# Editing an antibody against a MafI family immunity protein

The target is a MafI family immunity protein from Spirosomataceae, possibly a single domain of it.

Target sequence: MLQMIMNSLDTDIFDLIFKCSSLGLPEKDSNDARSYLENNERGLAFDTLLTQIYEYDILIDGDIYRQIEAIARELSINAEDYAFITKLIRPNTY

Starting antibody Fv, with heavy (HC) and light (LC) chains each numbered sequentially: VH: QVQLVESGGGLVKPGGSLRLSCAASGFTFSNSWMSWVRQAPGKGLEWVGRIKNKADGGTTDYAAPVKGRFTFSRDDSKNTLYLQMSSLKTEDTALYYCTTAEEDEDEPRGYTIYWGQGTLVTVSS VL: DIQMTQSPSSLSASVGDRVTITCRASQSILDLLNWYQQKPGKAPKFLIYAASNLAGGVPSRFRGSGSGTDFTLTISSLQPEDFATYYCQQVFFLPLTFGQGTKVEIK

The predicted pose of the binder on its target:
């Protein structure tokens, strides 16, 4: 079972959850996303994460957005399905 | 009134070290991200890097040419940004500016970028 | 890294001329582009943020436009104080790269 050896996609999603938590996403929502991922629900973990950072107005930068794009590509998620995230992007100056 | 004053520039030989300071006033320094931008004589502007405030993790990001040789730090009690340079090269010769952004109170998502007047670093044999 | 290419590198113009400077990003930066003005021996002056929003105190003859990869700074009627070098900067991805600059000179 690959559960004992995480692949690069799982590592990338865990890293994104960590970054969002560091930006102020509540621990409950971060733990929910991690729990989905630990149960091999990558799509649900990712979708939950994006929905919750939008709901809490968690501002992100272009580098985090690039991570979101890369994960979405790996999950075969269309750009229009996460386009709402662009409203959270702030300049890398503040 | 926001003010940024750089100091510590001078002449140094290749392989040498130098520490720049940027004294800040007129804004809440501890809430700001700070950056260094340099300009070689007669050349354009080049971003050197950025340090975030403590609340945002205090992390640093550097441009590739200086990574591993330059270190940013800040002292929020003194409203001062530092740039420690080591293993200096002739291509590091430039006027070094510190910069910061301040969010506008009245304009959603508006901001202003402030610049100091710069301090000259000359790296020459 | 995102490369920012300004065009032209320099131009000569007369007072009263309409001046257009372009900035092209190697990939989309949305509207996260700043413009700066720099006179010889002076620090850069902040002109425009988010491609089109004038910074405080900037005369209305300055206008920015564009999104994605193609951006324009326009000076509608050039004044003597506008002879300077202009830089664009993308602030979307690290490293925060500048264009190479456009020098506007008196004809």
């Amino acid at each position: 079972m690959l559960q004992m050896i995480m692949n690069s996609l799982d590592t990338d999603i865990f890293d994104l959850i960590f970054k969002c938590s560091s930006l102020g996403l509540p621990e409950k929502d971060s733990n929910d996303a991690r729990s989905y991922l630990e149960n091999n629900e990558r799509g649900l973990a990712f979708d939950t994460l994006l929905t919750q950072i939008y709901e809490y107005d968690i501002l992100i930068d272009g580098d985090i957005y690039r991570q979101i794009e890369a994960i979405a590509r790996e999950l075969s998620i269309n750009a229009e399905d996460y386009a709402f995230i662009t409203k959270l992007i702030r300049p890398n100056t503040y | 009134q926001v003010q940024l004053v750089e100091s510590g520039g001078g002449l140094v030989k290749p392989g040498g070290s130098l520490r720049l300071s940027c004294a800040a006033s007129g804004f809440t320094f501890s809430n700001s991200w700070m950056s260094w931008v340099r300009q070689a004589p007669g050349k354009g502007l080049e971003w050197v890097g950025r340090i975030k405030n403590k609340a945002d993790g205090g992390t640093t990001d550097y441009a590739a040419p200086v990574k591993g040789r330059f270190t940013f730090s800040r002292d929020d009690s003194k409203n001062t940004l530092y740039l420690q340079m080591s293993s200096l090269k002739t291509e590091d010769t430039a006027l070094y500016y510190c910069t910061t952004a301040e969010e506008d109170e009245d304009e959603p998502r508006g901001y202003t970028i402030y610049w100091g007047q710069g301090t000259l670093v000359t790296v020459s044999s | 890294d995102i490369q920012m290419t300004q065009s032209p590198s320099s131009l000569s113009a007369s007072v009263g001329d309409r001046v257009t400077i372009t900035c092209r990003a190697s990939q989309s930066i949305l509207d996260l582009l700043n413009w700066y003005q720099q006179k010889p021996g002076k620090a850069p002056k902040f002109l425009i943020y988010a491609a089109s929003n004038l910074a405080g105190g900037v005369p209305s003859r300055f206008r920015g436009s564009g999104s994605g990869t193609d951006f324009t700074l326009t000076i509608s009627s050039l004044q003597p104080e506008d002879f300077a070098t202009y830089y664009c900067q993308q602030v979307f991805f690290l490293p925060l790269t500048f264009g190479q600059g456009t020098k506007v000179e008196i004809k």

Every structure and binding outcome here is computed, not measured.

## 1. HC Tyr111Leu

Q: HC Tyr111, in CDR-H3, rests against the target's Pro91 and Tyr94. Should I worry about Tyr111Leu?

A: Yes, predicted binding falls below the starting design, which remains the baseline. Leucine keeps Tyr94 but loses Pro91, probably because it lacks the reach of the aromatic ring.

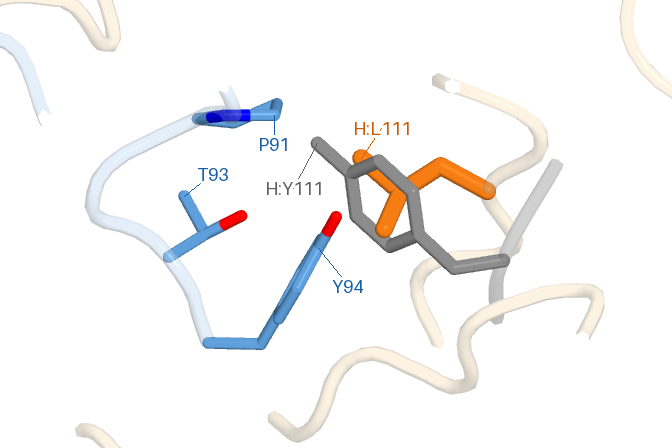
HC Tyr111Leu near target Pro91, Thr93 and Tyr94, with the old side chain gray, the new one orange and target residues blue. These views use one predicted model apiece and draw its polar contacts as dashes; the text goes by what most predictions agree on, which may be fewer bonds.

## 2. HC Lys52Phe

Q: HC Lys52, in CDR-H2, only grazes the target's Asp61. Is Lys52Phe favourable or unfavourable?

A: Strongly unfavourable in the prediction, so lysine stays. The mutant cannot be placed reliably on the target, leaving no contacts to interpret. A positive charge may suit the area around Asp61 better than a greasy ring.

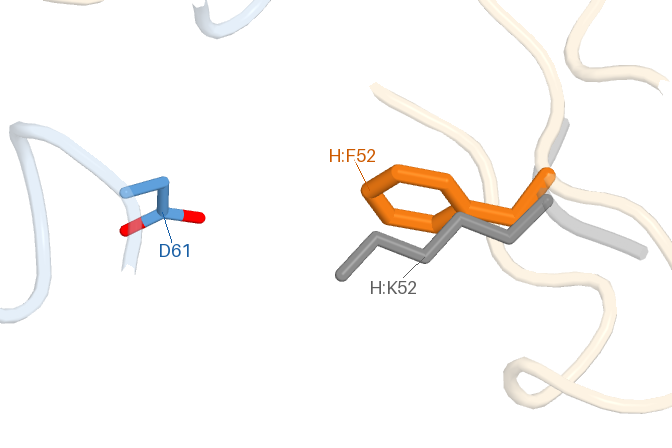
HC Lys52Phe and target Asp61.

## 3. LC Phe93Glu

Q: LC Phe93, in CDR-L3, lies against the target's helical Gly62, Asp63 and Arg66. Is Phe93Glu expected to keep, gain or lose binding?

A: It is expected to gain, and becomes the baseline. Glutamate still touches Gly62 and Asp63, despite sharing the latter's charge, and forms a salt bridge with Arg66. LC Phe92 now meets Arg66 too. Removing the bulky ring may matter as much as adding the charge.

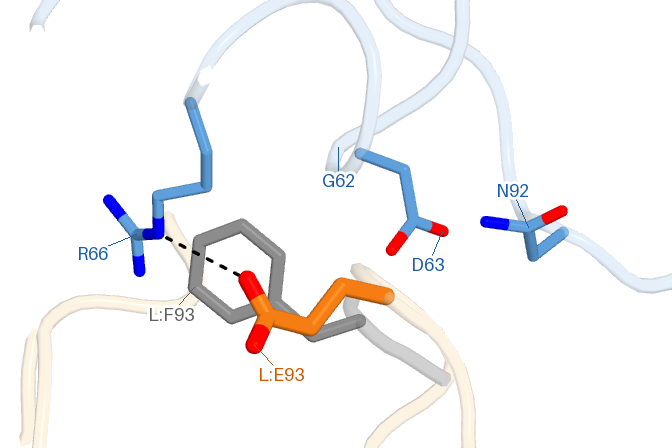
LC Phe93Glu beside target Gly62, Asp63, Arg66 and Asn92.

## 4. LC Phe92Ile

Q: LC Phe92 touches the target's Gly62, Tyr65, Arg66 and Ile89, while its backbone hydrogen-bonds to Gly62 and Asn92. Can I order Phe92Ile without losing binding?

A: No, predicted binding drops, and the edit is discarded. The backbone bonds survive, but the side-chain packing goes, as do hydrogen bonds from LC Gln27 to Arg66 and LC Leu94 to Asp63. Despite new contacts elsewhere, isoleucine seems too small to span the target's helix and loop.

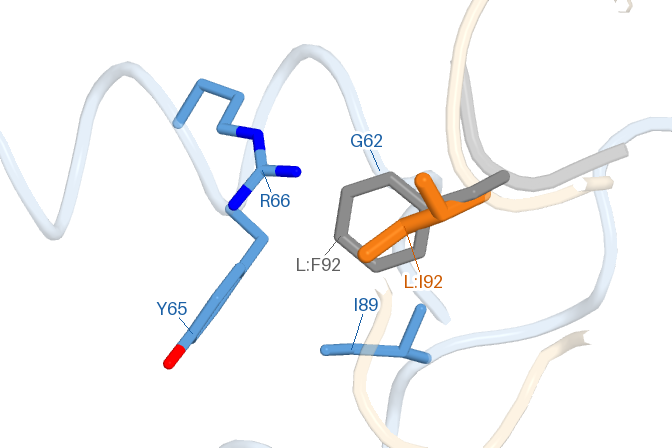
LC Phe92Ile among target Gly62, Tyr65, Arg66 and Ile89.

## 5. LC Val91Glu

Q: LC Val91 nestles against the target's Pro91 and Thr93, and its backbone hydrogen-bonds to that of Asn92. Might Val91Glu wreck binding?

A: Yes, the predicted loss is large, so valine stays. Glutamate adds hydrogen bonds to Asn92 and Thr93, while HC Ala101 loses Thr93 and LC Leu96 loses Asn92. Burying a charge here probably costs more than the new bonds repay.

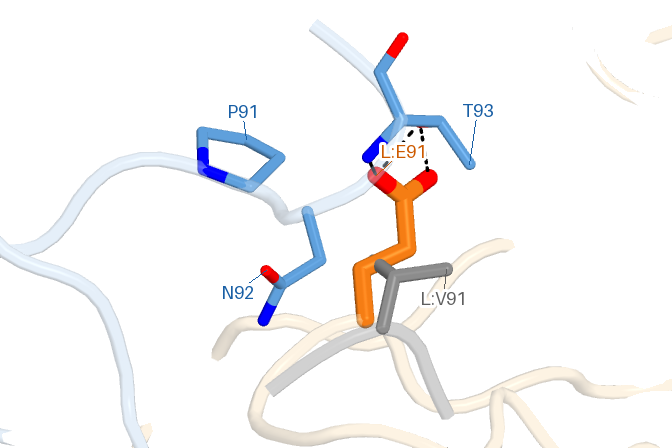
LC Val91Glu with target Pro91, Asn92 and Thr93.

## 6. LC Glu93Val

Q: The baseline's LC Glu93 touches the target's Gly62 and Asp63 and pairs with Arg66. Does Glu93Val help or hurt?

A: It is predicted to help, and this mutant becomes the baseline. Valine gives up the salt bridge but sits against Gly62, Asp63 and Arg66. A compact, neutral side chain probably fits this surface without repelling Asp63.

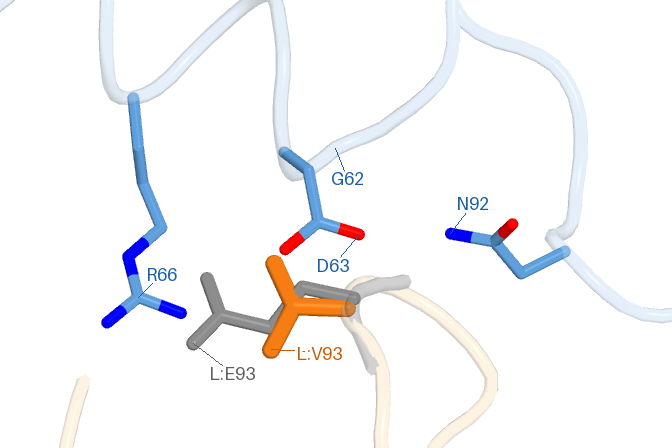
LC Glu93Val beside target Gly62, Asp63, Arg66 and Asn92.

## 7. LC Leu32Phe

Q: LC Leu32, in CDR-L1, contacts the target's Pro91. Should Leu32Phe keep, gain or lose binding?

A: A gain is predicted, and the edit joins LC Val93 in the baseline. Phenylalanine extends the contact across Ile89, Arg90 and Pro91. Its broad face likely covers more of this loop's nonpolar surface.

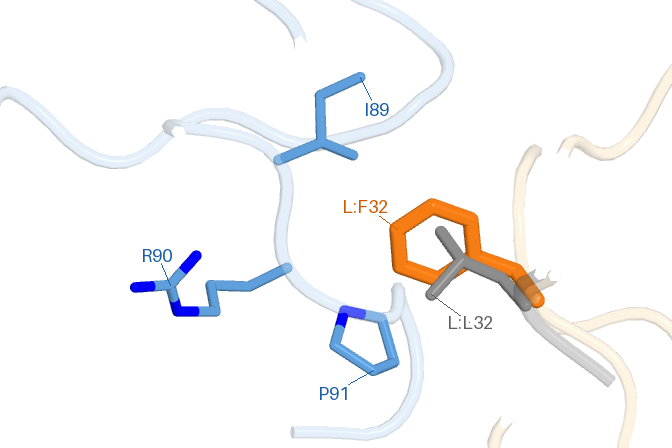
LC Leu32Phe with target Ile89, Arg90 and Pro91.

## 8. LC Leu30Arg

Q: LC Leu30, in CDR-L1, just brushes the target's Thr86 and Ile89. Is Leu30Arg safe to order?

A: Yes, predicted binding holds steady, though without a gain the baseline is unchanged. Arginine settles against Thr86. This position is probably peripheral enough to leave the charge in water.

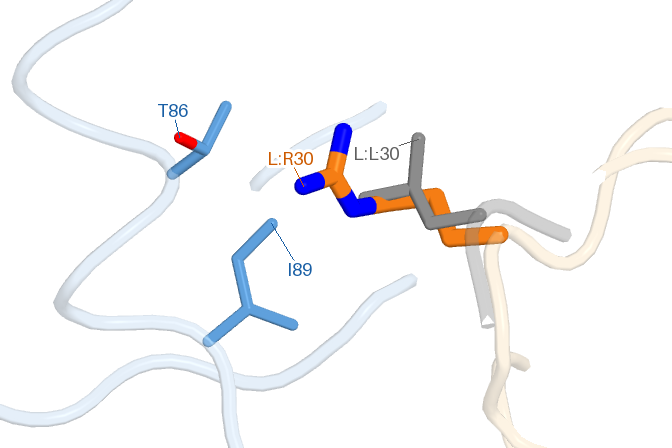
LC Leu30Arg near target Thr86 and Ile89.

## 9. HC Trp33Phe

Q: HC Trp33, in CDR-H1, lies along the target's Asn92, Thr93 and Tyr94. Should I be nervous about Trp33Phe?

A: No, predicted binding is about the same, and the baseline keeps tryptophan. Phenylalanine lets go of Asn92 but retains Thr93 and Tyr94, suggesting that a smaller ring supplies the packing that matters.

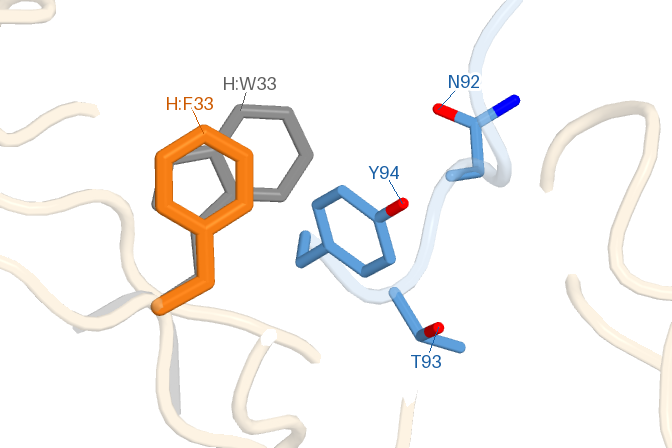
HC Trp33Phe alongside target Asn92, Thr93 and Tyr94.

## 10. HC Ile113Asn

Q: HC Ile113, in CDR-H3, makes only glancing contact with the target's Thr93. Is Ile113Asn favourable or unfavourable?

A: Neither; it is modelled as neutral and is not carried forward. Asparagine has no consistent contact with the target, so isoleucine was probably contributing little.

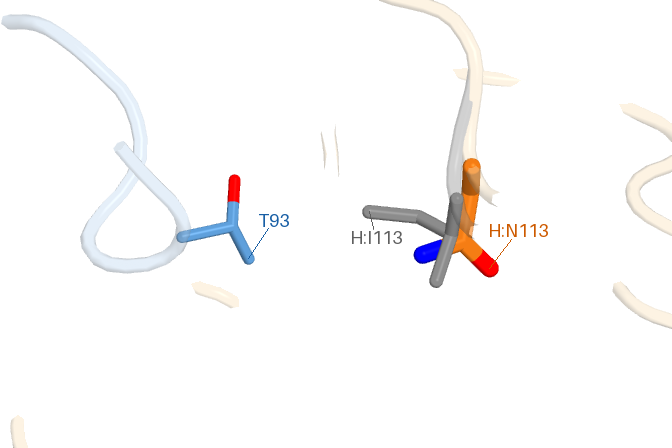
HC Ile113Asn near target Thr93.

## 11. HC Glu103Arg

Q: HC Glu103, in CDR-H3, leans on the target's Tyr94. Would Glu103Arg keep, gain or lose binding?

A: It is expected to keep it, and the baseline stands. Arginine preserves the Tyr94 contact while approaching the target's positively charged Arg90. Tolerating this reversal suggests that charge matters little here.

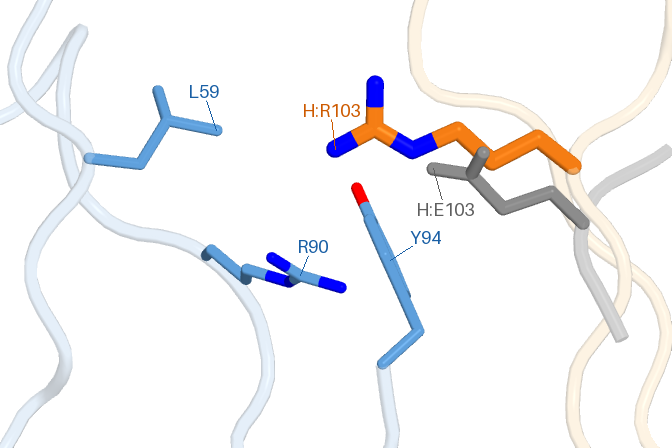
HC Glu103Arg with target Leu59, Arg90 and Tyr94.

## 12. LC Phe32Arg

Q: The baseline's LC Phe32 covers the target's Ile89, Arg90 and Pro91. Can I order Phe32Arg with an easy mind?

A: No, predicted binding falls sharply, so phenylalanine stays. Arginine touches Ile89 and hydrogen-bonds to the backbone of Thr86 and Ile89, and HC Arg109 gains a salt bridge with the target's Asp57. These apparently cannot replace the lost packing against Arg90 and Pro91, the latter touched by both leucine and phenylalanine.

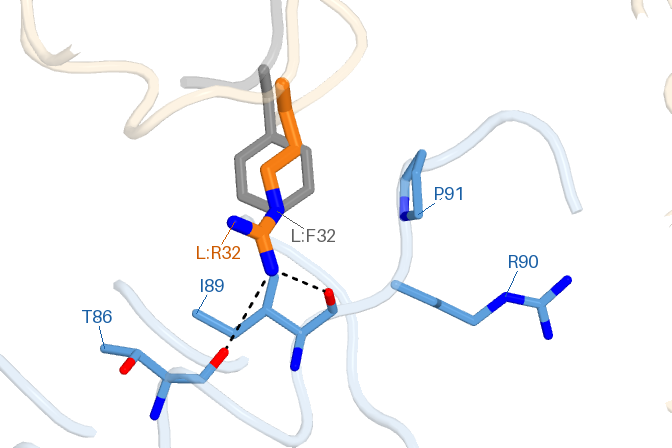
LC Phe32Arg among target Thr86, Ile89, Arg90 and Pro91.

## 13. LC Val93His

Q: LC Val93 sits against the target's Gly62, Asp63 and Arg66. Should I fear for binding with Val93His?

A: Yes, a large loss is predicted, and valine remains. Histidine keeps those contacts and adds hydrogen bonds to Asp63 and the Gly62 backbone, but LC Phe92 loses Arg66. That contact was also missing with phenylalanine at 93, so a ring here may crowd its neighbour.

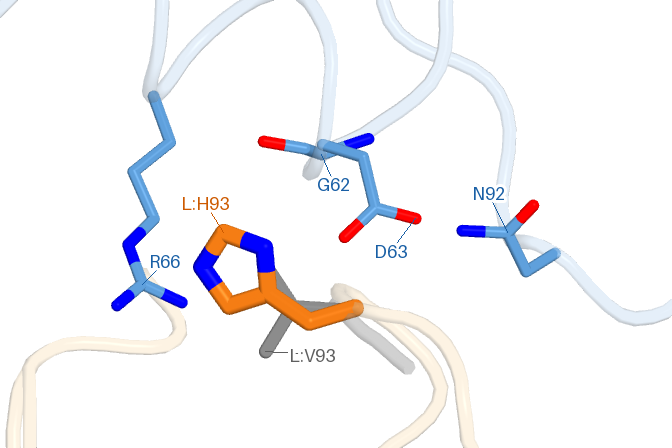
LC Val93His beside target Gly62, Asp63, Arg66 and Asn92.

## 14. LC Leu94Pro

Q: LC Leu94, in CDR-L3, touches the target's Asn92 and hydrogen-bonds to Asp63 through its backbone. Which way does Leu94Pro move binding?

A: Downward in the prediction, so it is set aside. Proline still touches Asn92, but it has no backbone NH to donate, and the Asp63 bond disappears. The backbone bond between LC Phe92 and the target's Gly62 goes too, suggesting a disturbed loop.

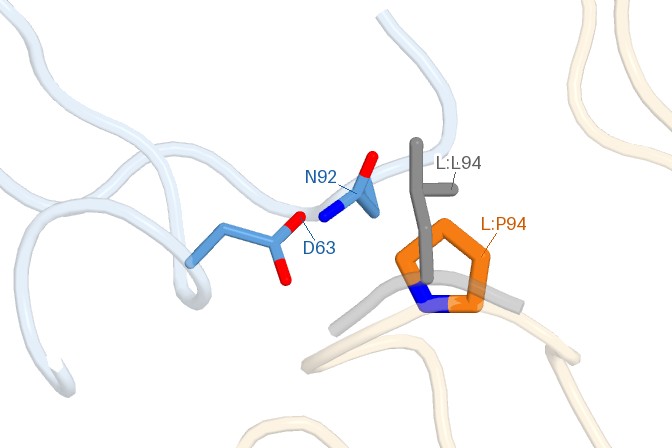
LC Leu94Pro with target Asp63 and Asn92.

## 15. HC Glu103Leu

Q: HC Glu103 still rests on the target's Tyr94. Is Glu103Leu expected to keep, gain or lose binding?

A: It is predicted to keep it, leaving the baseline as it is. Leucine makes the same contact. Since negative, positive and neutral residues fare alike, Tyr94 may need only a stretch of side chain to lean on here.

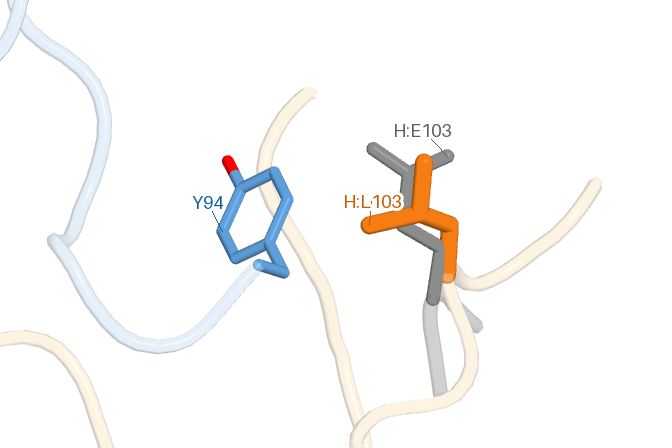
HC Glu103Leu next to target Tyr94.

## 16. LC Val93Asp

Q: LC Val93 contacts the target's Gly62, Asp63 and Arg66. Can I order Val93Asp without giving up binding?

A: No, predicted binding drops steeply, and valine is retained. Aspartate forms a salt bridge with Arg66, but loses valine's packing and puts negative charge near Asp63, whose bond to the LC Leu94 backbone breaks. Glutamate preserved packing with Gly62 and Asp63, perhaps because its longer chain gives the charge more freedom.

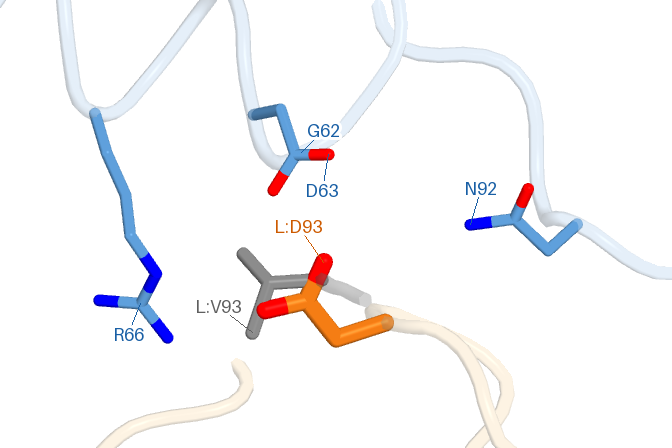
LC Val93Asp beside target Gly62, Asp63, Arg66 and Asn92.

## 17. LC Leu94Gly

Q: LC Leu94 offers its backbone to the target's Asp63 and its side chain to Asn92. Could Leu94Gly ruin binding?

A: Yes, predicted binding is much weaker, so leucine stays. Glycine hardly reaches either residue. HC Arg50 also loses its bond to the Asn92 backbone, and LC Val91 slips off the target's Pro91. Removing the side chain probably loosens CDR-L3 and its surroundings.

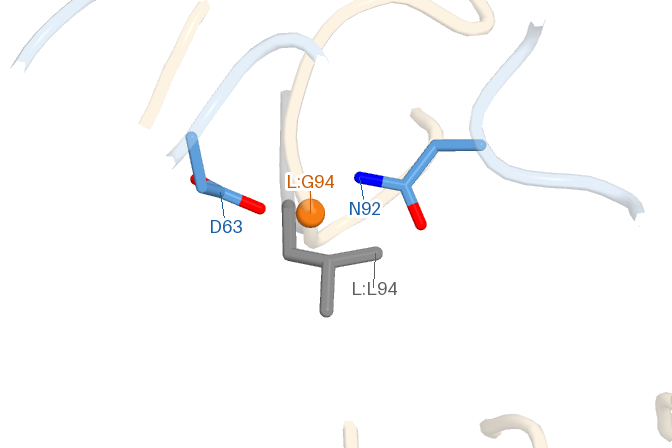
LC Leu94Gly with target Asp63 and Asn92.

## 18. LC Leu96Phe

Q: LC Leu96, in CDR-L3, lightly touches the target's Asn92 and Thr93. Is Leu96Phe favourable or unfavourable?

A: Unfavourable in the model, and it is not adopted. The ring meets Thr93 and Tyr94, and the pose shifts. HC Thr99 gains a hydrogen bond to Tyr94, but HC Trp33 loses Asn92 and Tyr94, and HC Arg50 trades the Asn92 backbone for that of Thr93. The extra bulk seems to displace the target's tail.

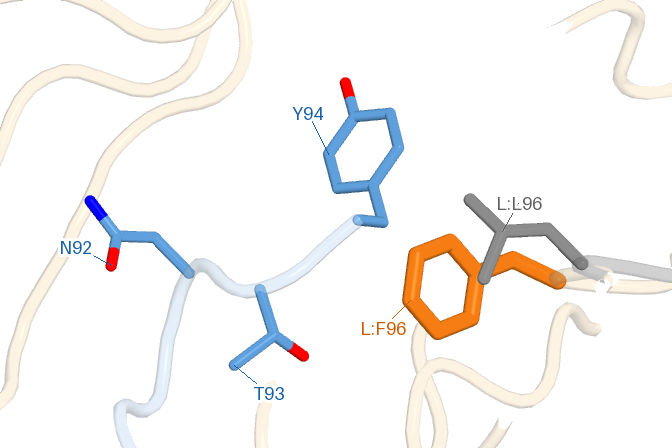
LC Leu96Phe near target Asn92, Thr93 and Tyr94.

## The best design and what this target wants

The best design carries LC Leu32Phe/Phe93Val. It is predicted to bind far better than the start, with a confidently modelled interface.

Final sequence: VH: QVQLVESGGGLVKPGGSLRLSCAASGFTFSNSWMSWVRQAPGKGLEWVGRIKNKADGGTTDYAAPVKGRFTFSRDDSKNTLYLQMSSLKTEDTALYYCTTAEEDEDEPRGYTIYWGQGTLVTVSS VL: DIQMTQSPSSLSASVGDRVTITCRASQSILDFLNWYQQKPGKAPKFLIYAASNLAGGVPSRFRGSGSGTDFTLTISSLQPEDFATYYCQQVFVLPLTFGQGTKVEIK

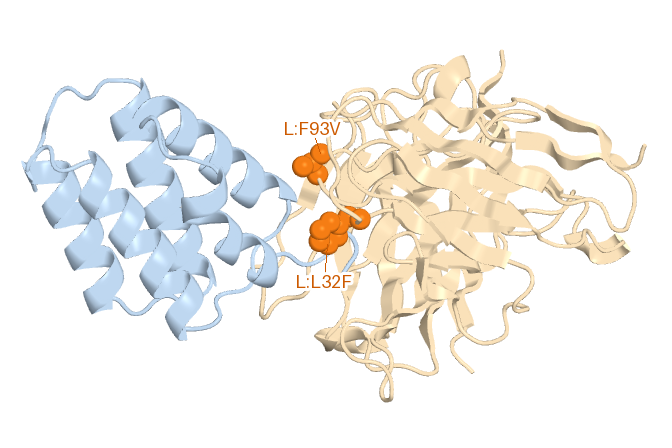
The final complex, with the target pale blue, the binder pale orange and side chains that differ from the start as orange spheres.

The predictions favour a binder that grips both the target's tail, from Ile89 to Tyr94, and the helical patch of Gly62, Asp63 and Arg66. Along the tail, they prefer aromatic rings at LC 32 and HC 111 against Pro91, and a small nonpolar valine at LC 91. HC Trp33 lines the tail's end, where phenylalanine also serves. The target's Asn92 is held by hydrogen bonds from HC Arg50 and the backbone of LC 91 and 92.

At the helix, the models favour phenylalanine at LC 92, reaching across to Ile89, and compact, neutral valine at LC 93. Leucine at LC 94 supplies both a backbone bond to Asp63 and a side chain against Asn92. LC 30, HC 103 and HC 113 tolerate the changes tried.

The predictions argue against glutamate at LC 91, arginine at LC 32, rings or aspartate at LC 93, proline or glycine at LC 94, and phenylalanine at LC 96 or HC 52. On this surface, they repeatedly favour close nonpolar packing and intact backbone bonds over additional polar contacts.